Researcher: The conserved serine where acyl carrier proteins hold their phosphopantetheine arm lies in the site our nanobody covers. The target is an acyl carrier protein from Streptomycetaceae.

Target sequence: MIGEELQTVIRNQAPDLSEGRPLTADDKLLDLGIDSLGLVELIINIEESFSIVIPDEDMLADNFTSVGTVADLVERIKATSR

Starting nanobody: QVQLVETGGGLVQAGGSLRLSCVASGGGFHILRMGWFRQAPGKERDFVAGINILSGRTYYQDSVKGRFTISRDNAKNTVYLQMNSLKPEDTAVYYCKAIAIRIGADIGADSVWGRGTLVTVSS

Here is the predicted structure of the unmutated complex.
């Protein structure tokens, strides 16, 4: 289950996504139209929305392939940042 | 390939000020973050200040808050560190760091360091 806050942040970076289409964990960021600049903006918006800082060592391709991997990353950082 | 060049280091008396500059050059990237780290003799490299390039949000080590200010000039791909009220314990080599996202189909990030600039604060 992808939290509503994260879904909102991702939808803002994917303007082509149909308004009623739900995001799933398997949705690829590239398929949503999130390219390199979109990723920069997504990371910034995630950090602002969740009041977290994504560590430099987590800036890996594997963490940003899908909605699910982004959700897992965010939850892990939230748990360690308290 | 991204390259970082620091300038502005030097010798200054305690209570004085210096302004460091870090210019990013090269093509094929979007810069996500830039920041300053410092390494005093016999110590590990420590975070000083950082800035998100698009949002302008800034971050500071507690010991420098109120004395140091990080800022950006996105047109020049440059960040600055204005260092005021300098103390001898601020003596260190100051390194610029950037997180750069490659332009292209593949998502990838690089951590890039400058060569450093020496700041010496005498009592």
């Amino acid at each position: 289950m992808i939290g509503e806050e994260l879904q909102t942040v991702i939808r803002n970076q994917a303007p082509d996504l149909s308004e009623g289409r739900p995001l799933t964990a398997d949705d690829k960021l590239l398929d949503l139209g999130i390219d390199s600049l979109g990723l920069v903006e997504l990371i910034i918006n995630i950090e602002e929305s969740f009041s977290i800082v994504i560590p430099d060592e987590d800036m890996l391709a594997d963490n940003f392939t899908s909605v699910g991997t982004v959700a897992d990353l965010v939850e892990r950082i939230k748990a360690t940042s308290r | 390939q991204v390259q970082l060049v620091e300038t502005g280091g030097g010798l200054v008396q305690a209570g004085g000020s210096l302004r460091l500059s870090c210019v990013a050059s090269g093509g094929g990237f979007h810069i996500l973050r830039m920041g300053w780290f410092r390494q005093a003799p016999g110590k590990e490299r420590d975070f000083v200040a950082g800035i998100n390039i698009l949002s302008g949000r800034t971050y500071y080590q507690d010991s420098v808050k109120g004395r140091f200010t990080i800022s950006r000039d996105n047109a020049k791909n440059t960040v600055y560190l204005q260092m005021n009220s300098l103390k001898p314990e601020d003596t260190a080599v100051y390194y610029c760091k950037a997180i750069a996202i490659r332009i292209g189909a593949d998502i990838g990030a690089d951590s890039v360091w400058g060569r450093g600039t020496l700041v010496t604060v005498s009592s």

How do they meet?

Modeller: All structures and outcomes here are computed predictions, with no assay behind them. Numbering is sequential along each chain, not an antibody scheme. The binder's L32, I99 and I101 cover a hydrophobic patch including target V40, I43 and M59. Binder R33 forms salt bridges with target E47 and D56 and hydrogen-bonds to the target's I54 backbone.

Researcher: What do the binder substitutions L32→P, R57→I, Y59→R and I101→Y do?

Modeller: The variant scores far below the start, with no reliable docking. CDR1's L32 and CDR3's I101 both lie against target V40. Proline may distort one loop and tyrosine crowd the other, but the substitutions cannot be separated.

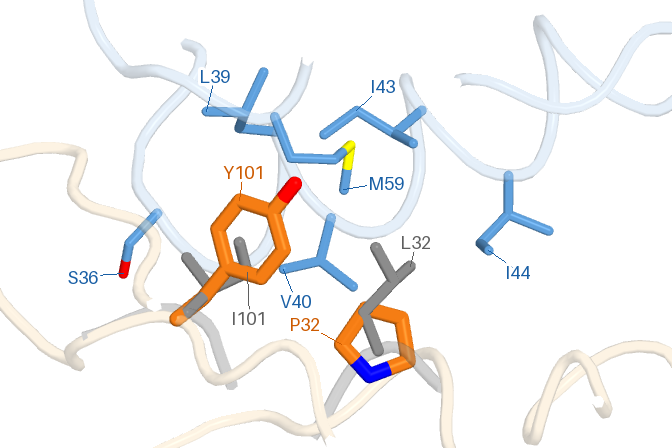
I101→Y and L32→P near target V40, I43 and M59, with old side chains gray, new ones orange and the target blue. Only one of the repeated predictions is pictured each time, with dashes for its possible hydrogen bonds; only those that persist from model to model count as bonds in the text.

Researcher: And L32→M, R33→H, I101→T and I107→F?

Modeller: The modelled interface deteriorates sharply, leaving the binder's placement uncertain. Histidine is shorter than arginine and mostly neutral, so probably cannot keep R33's salt bridges. The isoleucines replaced also cover target V40 and L39.

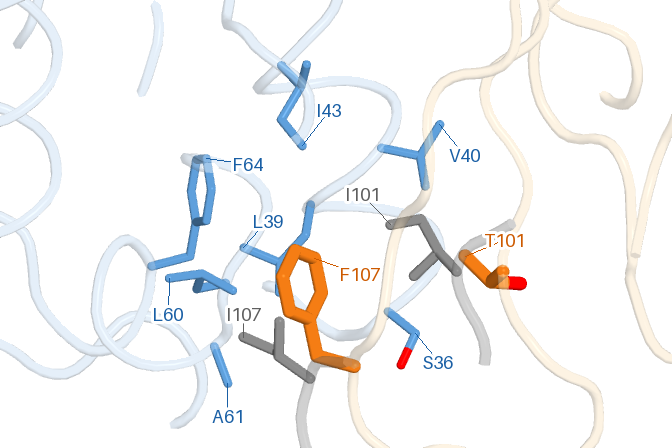
I107→F and I101→T near target L39, V40 and F64.

Researcher: What about L54→R in CDR2, with A105→D and A109→I in CDR3?

Modeller: This comes out far ahead in the prediction and becomes the running best. R54 keeps leucine's packing on target V40 and I44 and adds a salt bridge to E41. Where alanine reaches only target M59, I109 also meets L39, L60, A61 and F64, plausibly burying more hydrophobic surface. Position 105 still just grazes target L30.

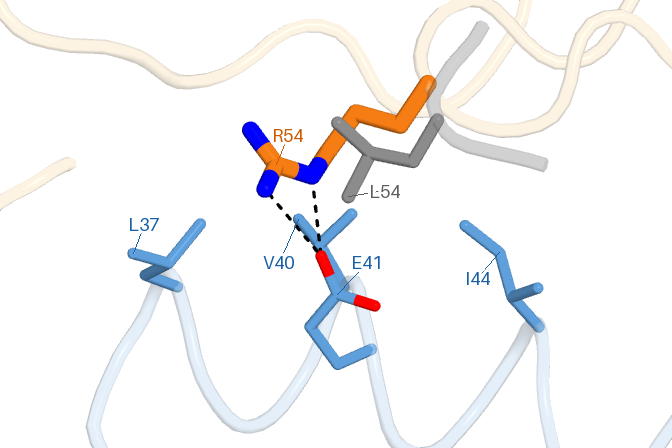
L54→R beside target V40, E41 and I44.

Researcher: S55→T alone, in CDR2?

Modeller: It scores level with the running best and is not kept. Serine skims target I44 and E48; threonine, with its extra methyl, rests against I44 without evident benefit.

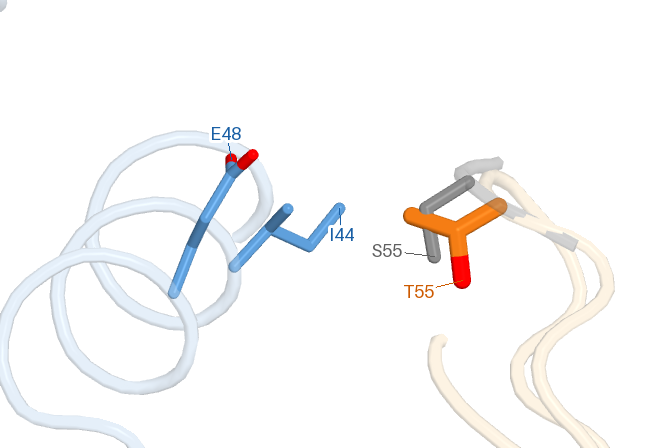
S55→T beside target I44 and E48.

Researcher: R33→V, R57→S, Y59→I and I101→D?

Modeller: That is expected to be a much weaker binder, and no dependable complex emerges. Valine cannot form R33's salt bridges, isoleucine lacks Y59's hydrogen bond to target E47, and aspartate brings charge to hydrophobic target L39 and V40. Any could contribute.

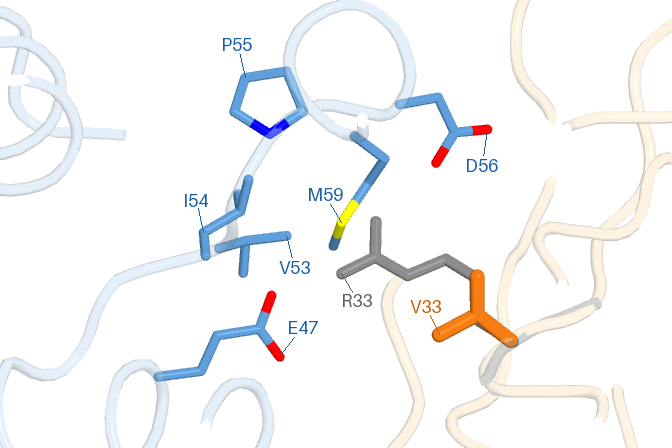
R33→V, laid onto the earlier design's pose, near target E47 and D56.

Researcher: R54→I by itself?

Modeller: The prediction hardly moves, so R54 stays. Isoleucine keeps target I44 but gives up V40 and the E41 salt bridge. That bridge seems dispensable, which suggests I109 as the likelier source of the earlier gain.

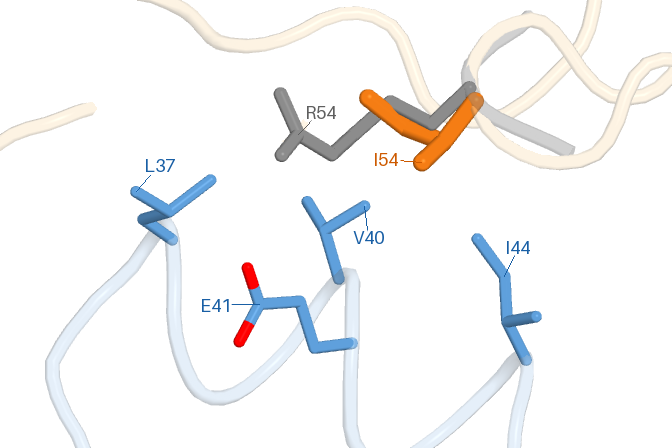
R54→I beside target V40, E41 and I44.

Researcher: L32→Y, in CDR1?

Modeller: It outperforms the running best in silico and takes its place. Tyrosine retains target I43 and M59, trades V40 for I44, and hydrogen-bonds to E47. A ring with a polar tip may suit this border between hydrophobic and acidic surface.

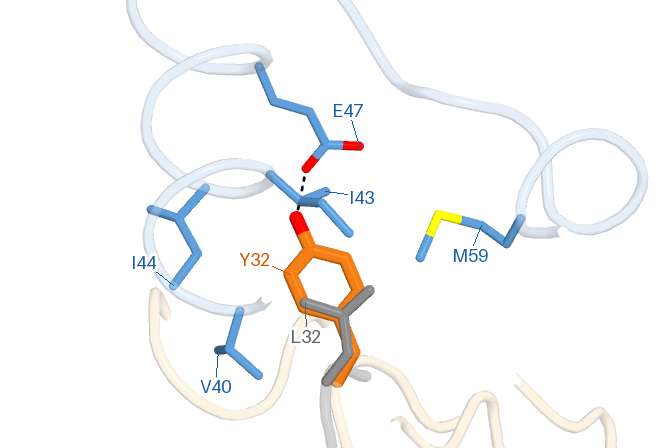
L32→Y among target I43, I44, E47 and M59.

Researcher: Y32→N, Y59→W, R102→K and I109→L?

Modeller: Together they fall far behind in the prediction. Short N32 loses the bond to target E47 and only brushes the hydrophobic patch, while L109 loses target A61. W59 stays on target V53, and K102's backbone bonds to target S36. Thinner packing is a possible cause.

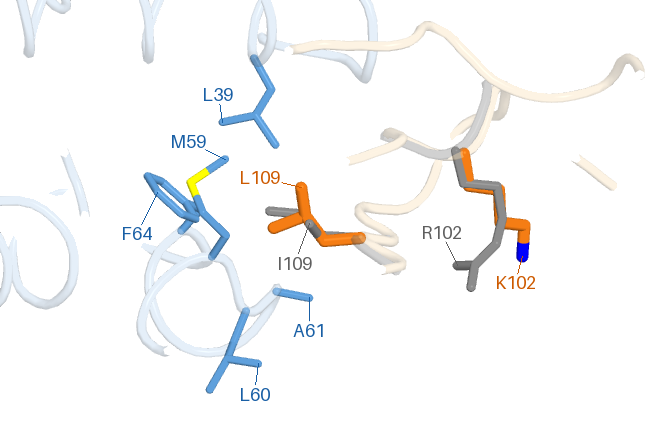
I109→L and R102→K, with target M59, L60, A61 and F64 drawn.

Researcher: N52→T, S55→T, A100→V and I103→V?

Modeller: The modelled interface improves, and all are carried forward. In CDR3, I103 only skims target S36, whereas the smaller V103 settles against D35, S36 and L39, with a backbone hydrogen bond to S36. T52 loses asparagine's bond to target E47, T55 meets target I44, and V100 has no lasting contact. Closer seating of CDR3 may explain the gain, though nothing isolates it.

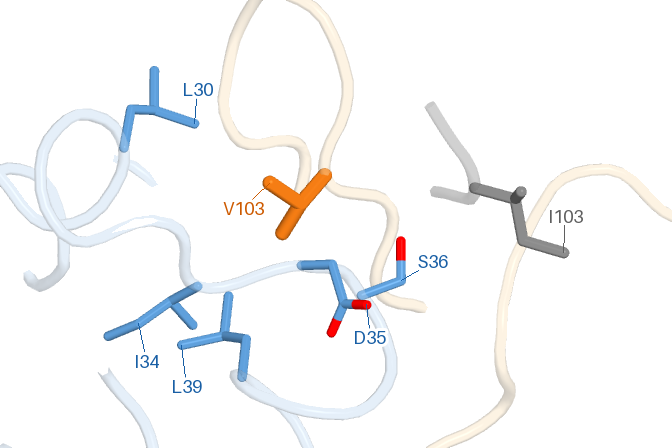
I103→V near target D35, S36 and L39, with the old binder laid onto the new pose.

Researcher: R33→M, T52→Q, I99→H and D105→T?

Modeller: This scores far below the running best, without a credible binding mode. Methionine has length but no charge to offer target E47 and D56, and histidine puts a polar ring where I99 lies on target M59. Binder positions 52 and 105 have little contact to lose.

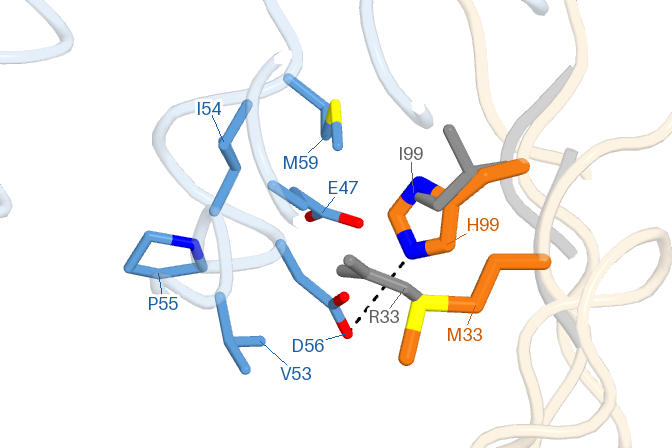
R33→M and I99→H near target E47, D56 and M59.

Researcher: R33→I, Y59→R, I99→L and I101→K?

Modeller: The variant underperforms badly in silico, and its docking is unresolved. Positive charge added elsewhere apparently cannot stand in for R33, and K101 would face hydrophobic target L39 and V40.

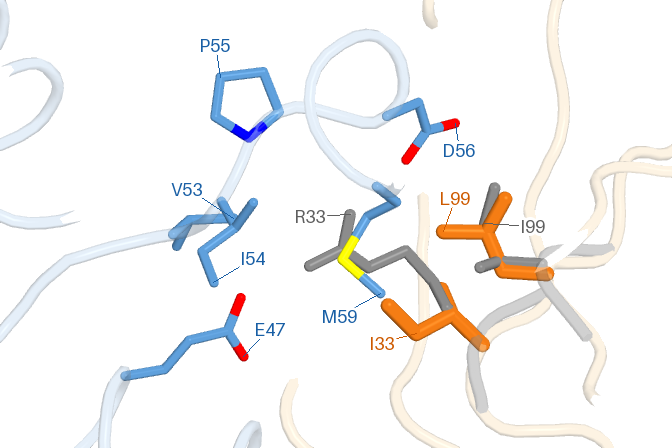
R33→I and I99→L, laid onto the earlier design's pose, near target E47, D56 and M59.

Researcher: R33→S, Y59→K and I107→E?

Modeller: A much weaker binder is expected. S33 and K59 lose their hold on the target, and binder K97 stops packing on target D56. E107 gives up target A61 but hydrogen-bonds to S36, and binder R57 pairs with target E47. Those new bonds seem poor compensation.

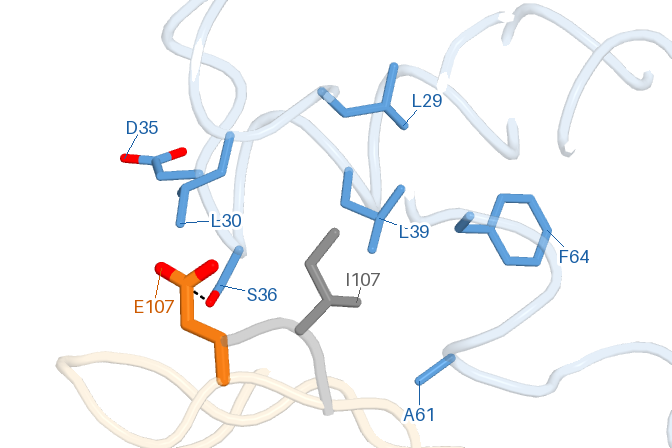
I107→E near target L30, S36 and A61.

Researcher: D110→E, in CDR3?

Modeller: It scores about the same and is dropped. Neither acid keeps steady contact with the target, so the extra length probably matters little.

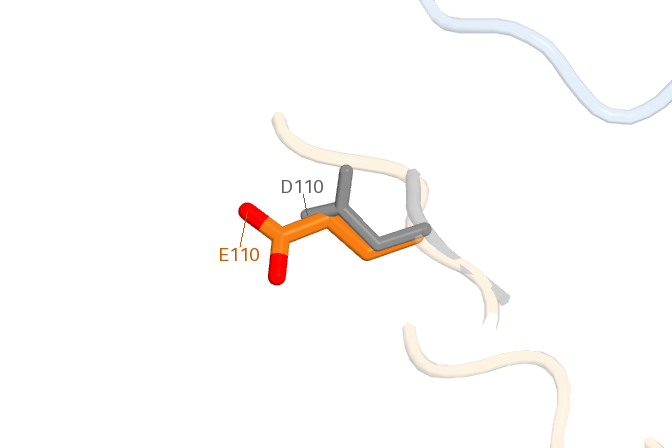
D110→E, with no target residue close enough to draw.

Researcher: R33→E, Y59→M and G104→E?

Modeller: This comes out behind in the prediction. E33 replaces the salt bridges with a like charge near target D56, and binder K97 loses its packing there. The new methionine keeps target V53, E104 grazes target L30, and binder R57 picks up target E47. The contacts don't explain why charge reversal accompanies a milder loss than other R33 replacements.

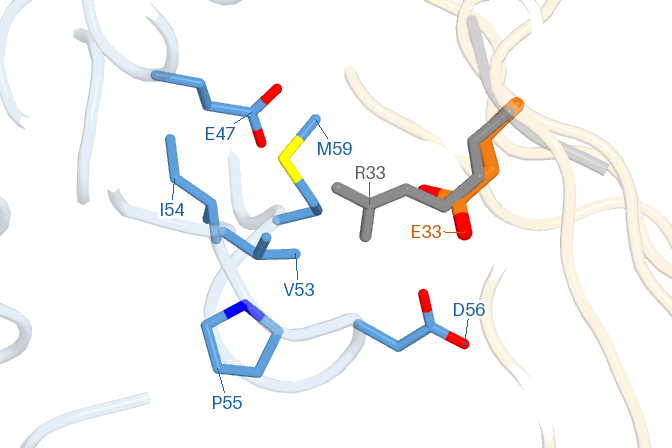
R33→E near target E47 and D56.

Researcher: Y32→Q, D106→E, G108→E and S111→G?

Modeller: The variant scores above the running best and replaces it. Q32 keeps target V40 and I43 but loses I44, M59 and the E47 hydrogen bond, while binder T52 now lies against target I44. The CDR3 substitutions make little or no contact. The gain has no clear structural explanation, but tyrosine's bond is evidently not essential.

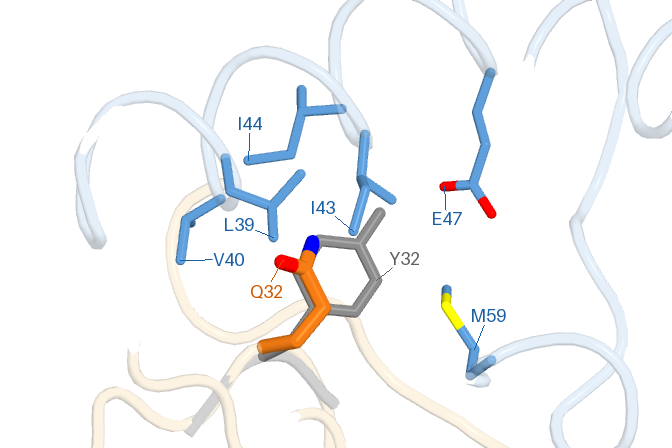
Y32→Q near target V40, I43 and E47.

Researcher: R33→T, Y59→F and R102→K?

Modeller: The modelled interface deteriorates greatly. T33 scarcely reaches target D56, and binder Q32 and T52 slip off target V40 and I44. F59 still covers target V53 and K102 still skims S36, so losing arginine's network is the likeliest cause.

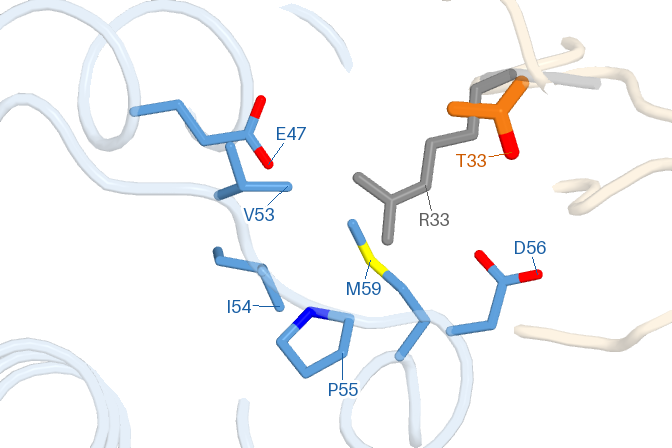
R33→T near target E47, I54 and D56.

Researcher: And E106→D, in CDR3?

Modeller: The predicted standing is essentially unchanged, so E106 remains. Either acid only brushes target L30.

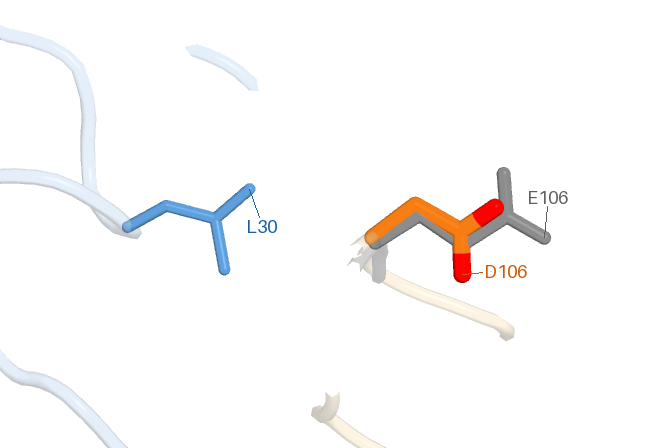
E106→D beside target L30.

Researcher: Which design is best overall?

Modeller: The one from Y32→Q, D106→E, G108→E and S111→G, which also inherits T52, R54, T55, V100, V103, D105 and I109. It scores far above the start, with a confidently predicted interface.

Final nanobody: QVQLVETGGGLVQAGGSLRLSCVASGGGFHIQRMGWFRQAPGKERDFVAGITIRTGRTYYQDSVKGRFTISRDNAKNTVYLQMNSLKPEDTAVYYCKAIVIRVGDEIEIDGVWGRGTLVTVSS

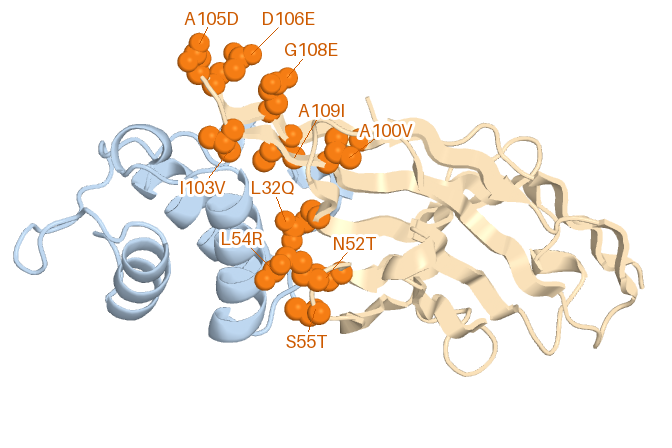
The final complex, target pale blue and binder pale orange, with side chains that differ from the start as orange spheres.

Researcher: What does this target want from a binder?

Modeller: The predictions favor arginine at binder position 33, bridging target E47 and D56, with K97 also pairing with D56. Every variant replacing R33 falls behind, though always alongside other substitutions. They also favor branched hydrophobic side chains at binder positions 99, 101, 103, 107 and 109, covering target L39, V40, M59, A61 and F64, and keeping binder Y59 on target V53. Binder position 32 accommodates leucine, tyrosine or glutamine against target I43, and position 54 takes arginine or isoleucine against target I44. They disfavor combinations that remove R33, put charge at binder positions 101 or 107, or thin the hydrophobic packing.